The target is a glycosyltransferase from Paenibacillaceae, possibly just one domain of it.

Target sequence: MVPYMGWVLLSYGLAAALVHFLHGIYLRRKSTIKTMHYILVTSNHESQMEWYLRALSWYARLRGLPLRVTVLDEASEDDTLAIMQKLQAQGDMELTIIGLAAVREEDVEAQAAKTAGDAPVCIDLRIPQEAGKIPYVHV

Starting nanobody (VHH), numbered sequentially rather than by an antibody scheme: QVQLVESGGGLVQAGDSLRLSCAASGRTDDLFYLGWFRQAPGKERERVASIITFNGHTDYADSVKGRFTISRDNAKRTLYLQMNTLKPEDTAVYYCAALDYNLRLYWGQGTQVTVSS

Computed backbone of the complex, before any changes:
Amino acid sequence: MVPYMGWVLLSYGLAAALVHFLHGIYLRRKSTIKTMHYILVTSNHESQMEWYLRALSWYARLRGLPLRVTVLDEASEDDTLAIMQKLQAQGDMELTIIGLAAVREEDVEAQAAKTAGDAPVCIDLRIPQEAGKIPYVHV
Amino acid sequence: QVQLVESGGGLVQAGDSLRLSCAASGRTDDLFYLGWFRQAPGKERERVASIITFNGHTDYADSVKGRFTISRDNAKRTLYLQMNTLKPEDTAVYYCAALDYNLRLYWGQGTQVTVSS
Repeated sequence: MVPYMGWVLLSYGLAAALVHFLHGIYLRRKSTIKTMHYILVTSNHESQMEWYLRALSWYARLRGLPLRVTVLDEASEDDTLAIMQKLQAQGDMELTIIGLAAVREEDVEAQAAKTAGDAPVCIDLRIPQEAGKIPYVHV
Repeated sequence: QVQLVESGGGLVQAGDSLRLSCAASGRTDDLFYLGWFRQAPGKERERVASIITFNGHTDYADSVKGRFTISRDNAKRTLYLQMNTLKPEDTAVYYCAALDYNLRLYWGQGTQVTVSS
């Protein structure tokens, strides 16, 4: 009889987890099953860029949707590009980086073949208020 | 597809002004980036000016700030580069470029700008 309270608590916890899981499935079924596609325009955002990309990744994971992020870098002089390349190498998201200072046609063409789909959400991060369009980001 | 055609290049004296035009044809509604690039002999292609179509925000290379102005006319599907106070260092082939939402990059043929001292 001593473990009875432990069993009750475990049963209640499993029921709550199941309800949460089923609720997540329900929300996913109501969503259009489409890739979330974001286009970000950036210049010199080394202190914020990792957070912005992780926030998008976290949001997509909670929604159960595939995520594609395209970042257009307008000649950043700080570590923004290096941060994005590190995140790209981790493979946690489909991240495409376009550096307009030295654009190579072949690199963009190969990426274009992979990105055909629905219209993207476009955010110009050079305008500080635009960052609020990223889930979990407050400006 | 999108086709870009530059015009307005030529030979001018230092201190003169020129206006470059880039006429876009085809499916121009899907373009989100428009820009001017230039390439001087023996140098790599560099960005001169750009405009983002969804918000109209412009950006310029430091070497041309205050002298060059990028603009566009949506009705005519034309991108402009107003080049004032030209210097011999501005001598290059100028290219119009566009990037669509499917990440396809389009280039024009280029127009020669030569600034004599």

Every structure below, and every gain, loss or tie in binding, is a computational estimate rather than a measurement.

Judged against the starting nanobody, our initial baseline, the F54→L mutant has a far looser predicted hold on the target. F54 sits in CDR2 and lies against target C122, I123 and D124. Leucine is still hydrophobic, but it lacks the broad, flat face of the ring, which may be what this stretch of strand needs. The mutant cannot be placed reliably on the target, so there are no new contacts to compare.

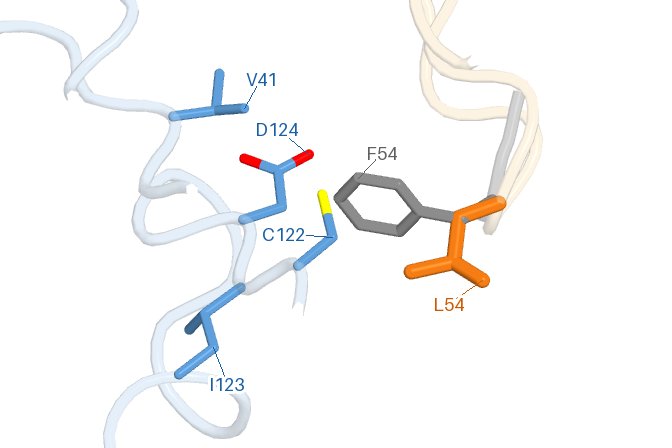
F54→L beside target V41, C122, I123 and D124, with the old side chain in gray, the new one in orange and target residues in blue. Throughout, dashed lines are the polar contacts of just the one model drawn; the text counts only contacts that most of the models share.

With L103→Y, the result is a weaker predicted binder than the baseline. L103, in CDR3, rests on T70 in a target strand. The tyrosine mutant has no dependable modelled position, so any explanation is a guess, but a long, rigid ring with a hydroxyl may fit poorly where a compact aliphatic side chain sat.

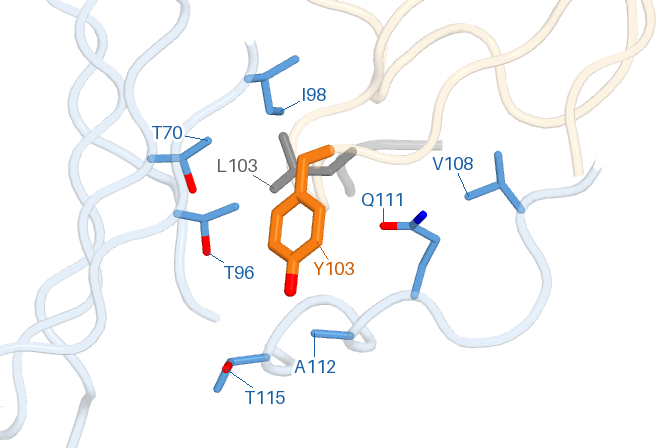
L103→Y with target T70, T96, I98, V108 and Q111 around it.

Predicted binding strength for F54→I is far below the baseline's. The ring that covered target C122 through D124 gives way to a side chain branched close to the backbone, and again the model finds no convincing arrangement for the complex. Since leucine and isoleucine fare alike, hydrophobicity alone seems insufficient here. F54 stays.

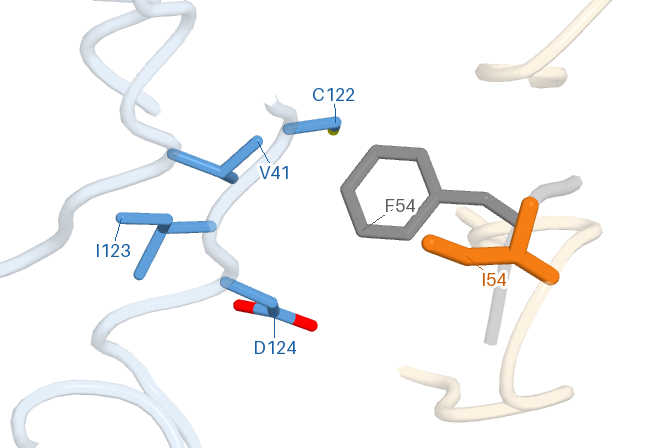
F54→I near target V41, C122, I123 and D124.

The I52→F + D59→A mutant is a keeper, predicted to bind better. Both positions are in CDR2. I52 touched only target V41, whereas F52 also reaches L72 and L100, a hydrophobic patch that should suit a larger nonpolar side chain. D59 held its negative charge near that of target E74; alanine removes the charge and only grazes E74.

Elsewhere, framework W107 gains a hydrogen bond and packing with target E105, binder S50 loses its hydrogen bond to E74, and binder D62 no longer sits near the like-charged target E77. This mutant alone cannot tell us which mutation deserves the credit. Both enter the new baseline.

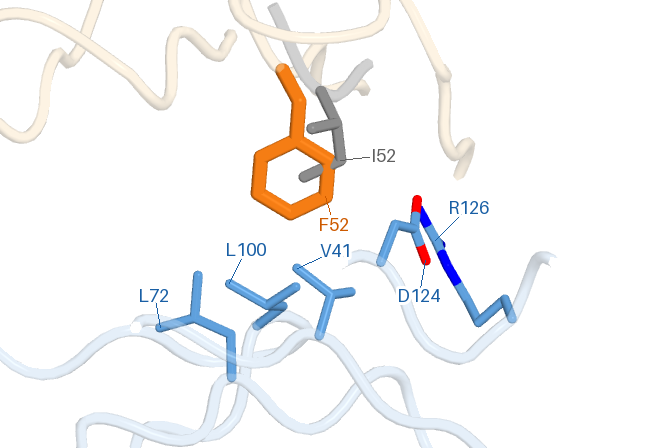
I52→F among target V41, L72, L100, D124 and R126.

The computed effect of Y33→F on binding is about nil. This CDR1 residue leans on target L100 with or without its hydroxyl, which suggests that the ring makes the useful contact. The baseline keeps Y33.

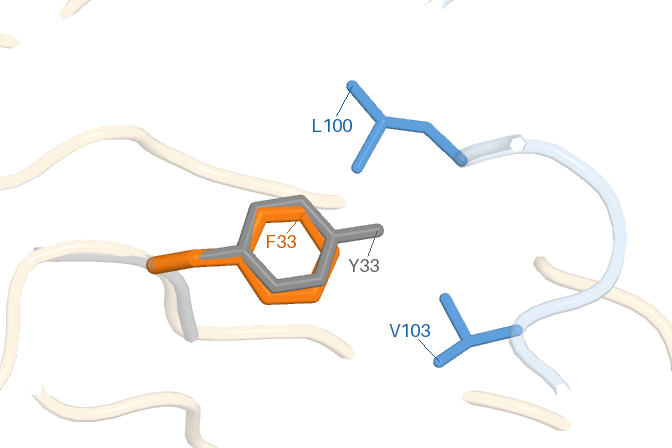
Y33→F next to target L100 and V103.

Compared with the baseline, Y101→W is predicted to grip neither more nor less firmly. Y101, in CDR3, lies against P120 in a target loop. Tryptophan keeps that contact and extends to A119. The larger ring apparently fits, but the extra contact brings no clear benefit, and tyrosine is retained.

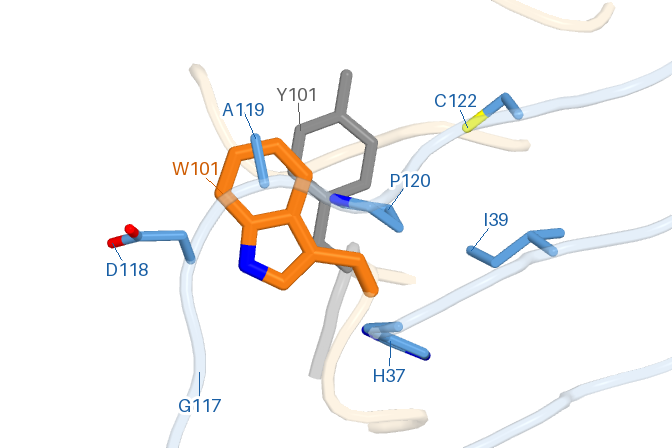
Y101→W with target H37, I39, A119, P120 and C122.

F32→I yields a tighter predicted binder than the baseline. In CDR1, F32 touched target I39 and L72, while I32 touches only I39. The gains appear in CDR3, where Y101 picks up target H37, D118 and A119. Perhaps the less bulky side chain lets the neighboring loop settle more snugly against the target. A mutation can evidently help while giving up a contact of its own, and I32 joins the baseline.

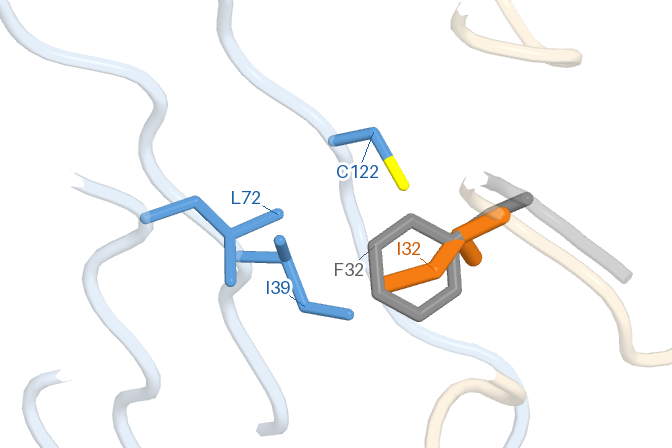
F32→I beside target I39, L72 and C122.

For Y101→S, computed binding strength is lower than the baseline's. Y101 now touches target H37, D118, A119 and P120, and its backbone hydrogen bonds to R68. Serine keeps only P120, and the adjacent binder residue N102 loses a backbone-to-backbone hydrogen bond with target A113. Taken with the tryptophan result, this suggests that a large ring both covers the surface and helps hold CDR3 in place.

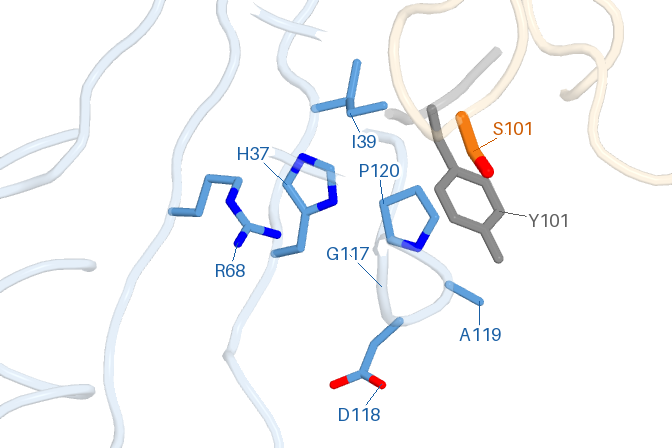
Y101→S with target H37, R68, D118, A119 and P120.

The I32→L + F52→L mutant comes out as a predicted tie, with no gain and no loss. L32 keeps target I39 and adds L72, while L52 keeps V41 but lets go of L100. Around them, binder Y33 gains target V103, F54 gains D124, and Y101 trades H37, D118 and A119 for C122. Hydrophobic contacts seem to be redistributed rather than improved, although opposing effects of the two mutations could be cancelling. The baseline is unchanged.

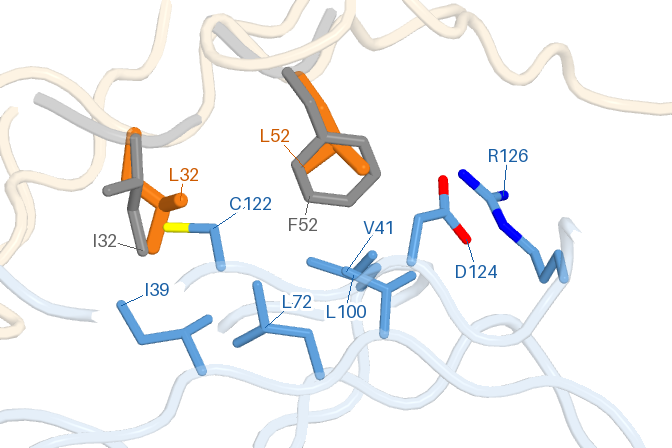
I32→L and F52→L among target I39, V41, L72, L100 and C122.

The predicted change for Y101→M + N102→Y is a large drop in binding. Like serine, M101 retains only target P120. N102 had been closely tied to the target, hydrogen bonding to R68 and to the backbones of A113 and G117 while resting against A116. Y102 exchanges all of that for contact with T115.

Further along CDR3, L103 loses target T96 and L105 loses V103, though F52 in CDR2 gains R126. Losing both the ring at 101 and the small polar amide at 102 plausibly unseats CDR3, but the blame cannot be divided between them.

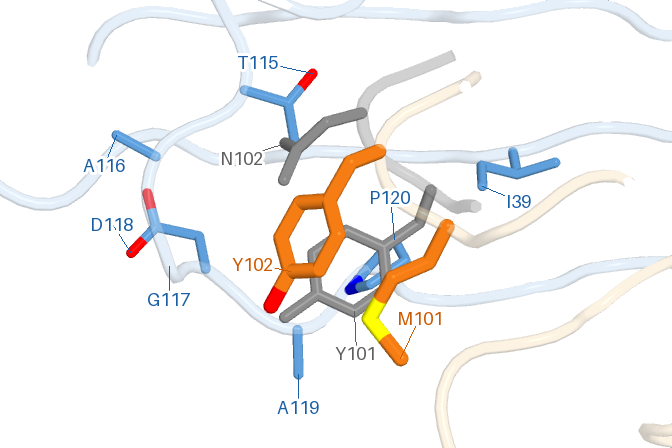
Y101→M and N102→Y near target T115, A116, G117, D118 and P120.

Set against the baseline, I32→V + H57→Y has about the same modelled hold. Valine preserves the contact with target I39, as one might expect of a shorter relative of isoleucine. In CDR2, H57 lay against target R126 and hydrogen bonded to it, whereas Y57 touches I127 instead. That hydrogen bond therefore looks replaceable, at least in this combination. Neither mutation is adopted.

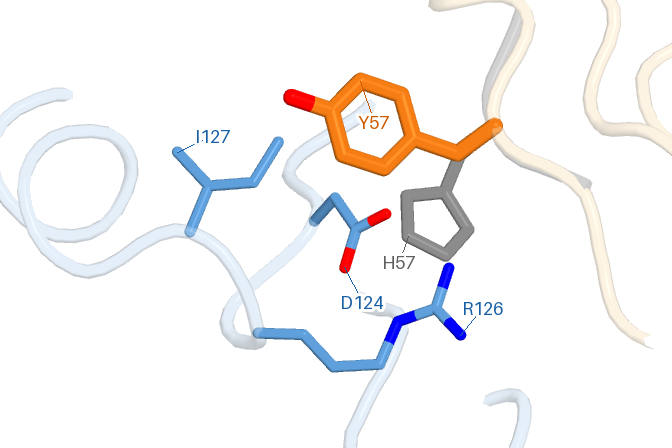
H57→Y beside target D124, R126 and I127.

Y33→E gives a much weaker predicted binder than the baseline. The ring that leaned on target L100 becomes a carboxylate, and no trustworthy model of the complex emerges. Phenylalanine was tolerated here, so the missing hydroxyl is an unlikely cause. More probably, a charged group is a poor substitute for a ring against a leucine.

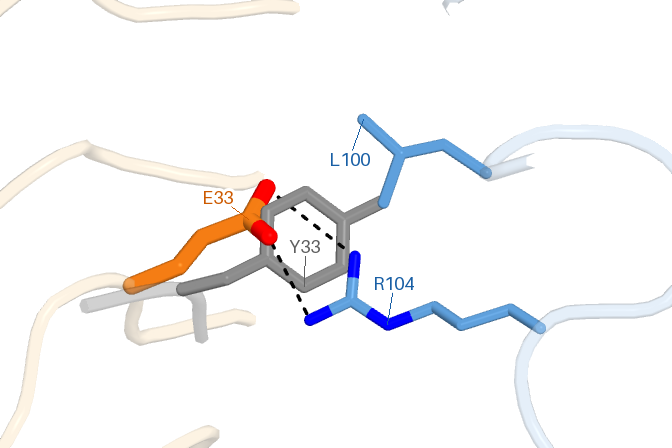
Y33→E near target L100 and R104.

Binding strength for A59→D is predicted to be higher than the baseline's. This restores the starting residue. A59 scarcely reached target E74; D59 touches it and again brings like charges close, but now also forms a salt bridge with target R126, which it lacked in the starting design. That attraction plausibly outweighs the repulsion.

D59 goes into the baseline. In hindsight, I52→F is the likelier source of the earlier paired gain, although position 32 has changed in the meantime.

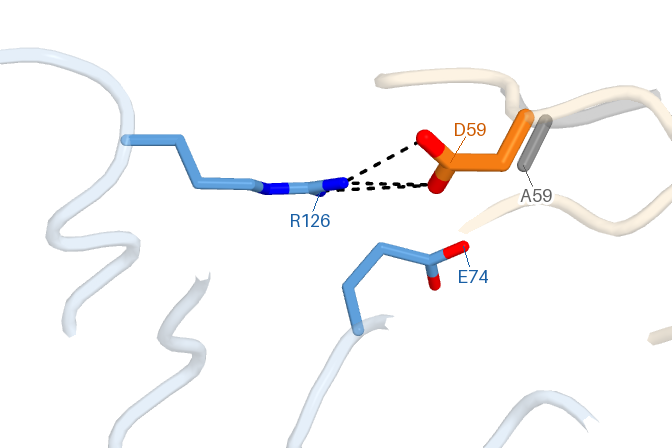
A59→D with target E74 and R126.

The F54→V mutant is one to drop, with far worse predicted binding. F54 rests on target C122, which the short valine hardly reaches. The surrounding interface shifts too: binder Y33 gains a hydrogen bond and packing with target E74, and F52 gains D124 but loses L100. In CDR3, Y101 loses target H37 and L103 loses T96. With leucine, isoleucine and valine all faring badly, the ring at 54 looks like an anchor for more than its immediate surroundings.

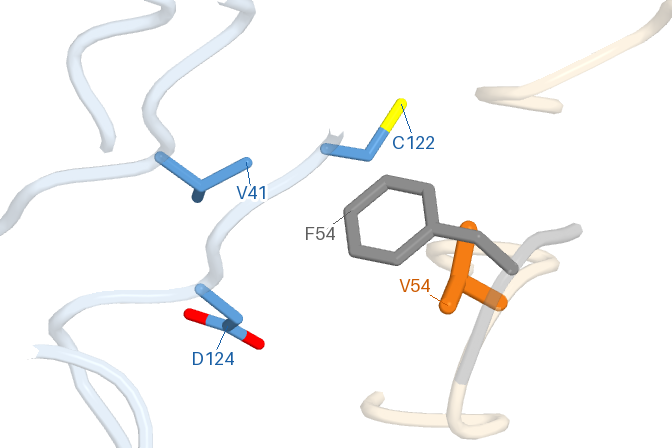
F54→V near target V41, C122 and D124.

The computed change in binding for Y33→W is negligible. Tryptophan keeps target L100 and adds V103, while framework R47 picks up target A101. The contacts do not explain why this brings no gain. Position 33 seems to accept any of the three large aromatics, and Y33 remains.

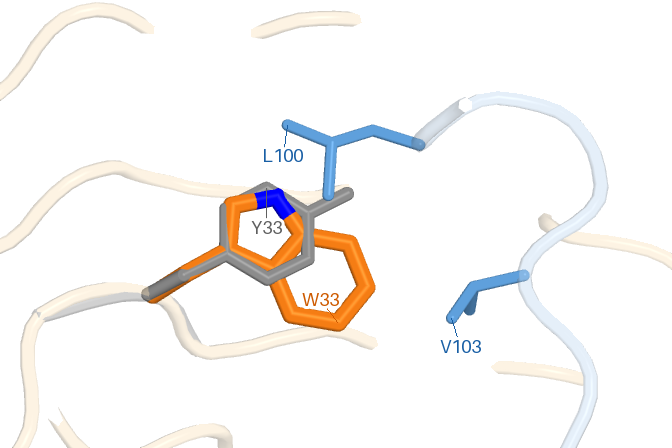
Y33→W next to target L100 and V103.

Relative to the baseline, the predicted grip of I32→K + F54→L is far looser. I32 touched target I39 and F54 touched C122, but the mutant's placement is too uncertain to say what replaces those contacts. Lysine would be expected to sit poorly against a hydrophobic strand residue. However, F54→L was very damaging by itself in the starting design, so this result says little about K32.

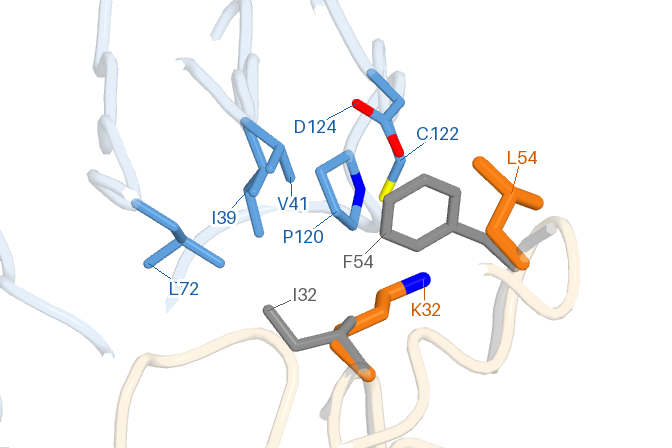
I32→K and F54→L laid onto the earlier design's pose, with target I39, V41, L72 and C122.

L103→I produces a binder predicted to be about as tight as the baseline. L103 nestles among target T70, T96, I98 and Q111. Isoleucine keeps T70 and I98, giving up T96 and Q111 for A112. Together with the tyrosine result, this suggests that the space between strands and helix suits a medium aliphatic side chain, with some freedom in its branching. L103 stays.

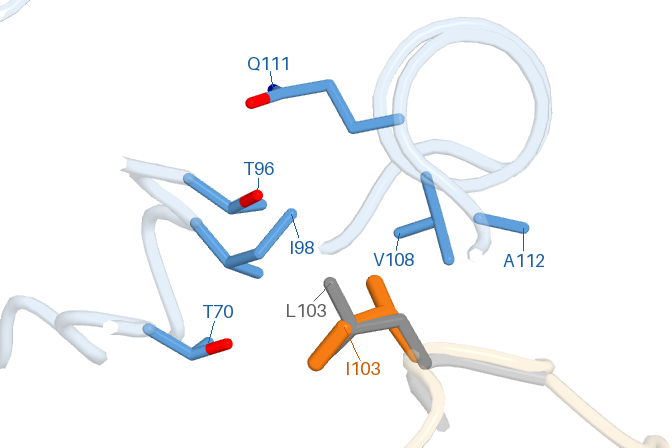
L103→I among target T70, T96, I98, Q111 and A112.

The best design overall is the baseline left by A59→D. It differs from the start only by F32→I + I52→F and is predicted to bind far better, with moderate confidence in the modelled interface.

Final sequence: QVQLVESGGGLVQAGDSLRLSCAASGRTDDLIYLGWFRQAPGKERERVASIFTFNGHTDYADSVKGRFTISRDNAKRTLYLQMNTLKPEDTAVYYCAALDYNLRLYWGQGTQVTVSS

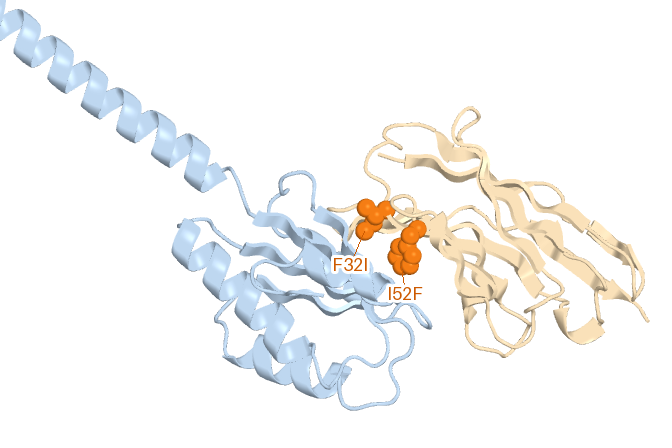
The whole final complex, with the target in pale blue, the binder in pale orange and the side chains that differ from the start as orange spheres.

For this target, the predictions favor hydrophobic coverage of the strands and adjoining loops, with a few well-placed polar partners. In CDR2, they favor phenylalanine at 54 against target C122, and probably at 52 over V41, L72 and L100, though leucine there ties in a paired mutant. In CDR1, isoleucine at 32 beats phenylalanine against target I39, and position 33 wants an aromatic ring on L100.

In CDR3, they favor a large aromatic at 101 by target P120 and leucine or isoleucine at 103 by T70 and I98. N102, which hydrogen bonds to the target's G117 backbone, is sensible to keep, though it was never changed alone.

Among polar contacts, D59 is favored when it can pair with target R126, despite nearby E74, while H57 appears more negotiable. The final model also has binder R47 salt bridged to target E74, N55 hydrogen bonded to D124, and F37, L105 and W107 against the region from V103 to V108, all untested by mutation.

The predictions argue against aliphatic replacements at 54, glutamate at 33, serine at 101, tyrosine at 103, and changing 101 and 102 together to methionine and tyrosine.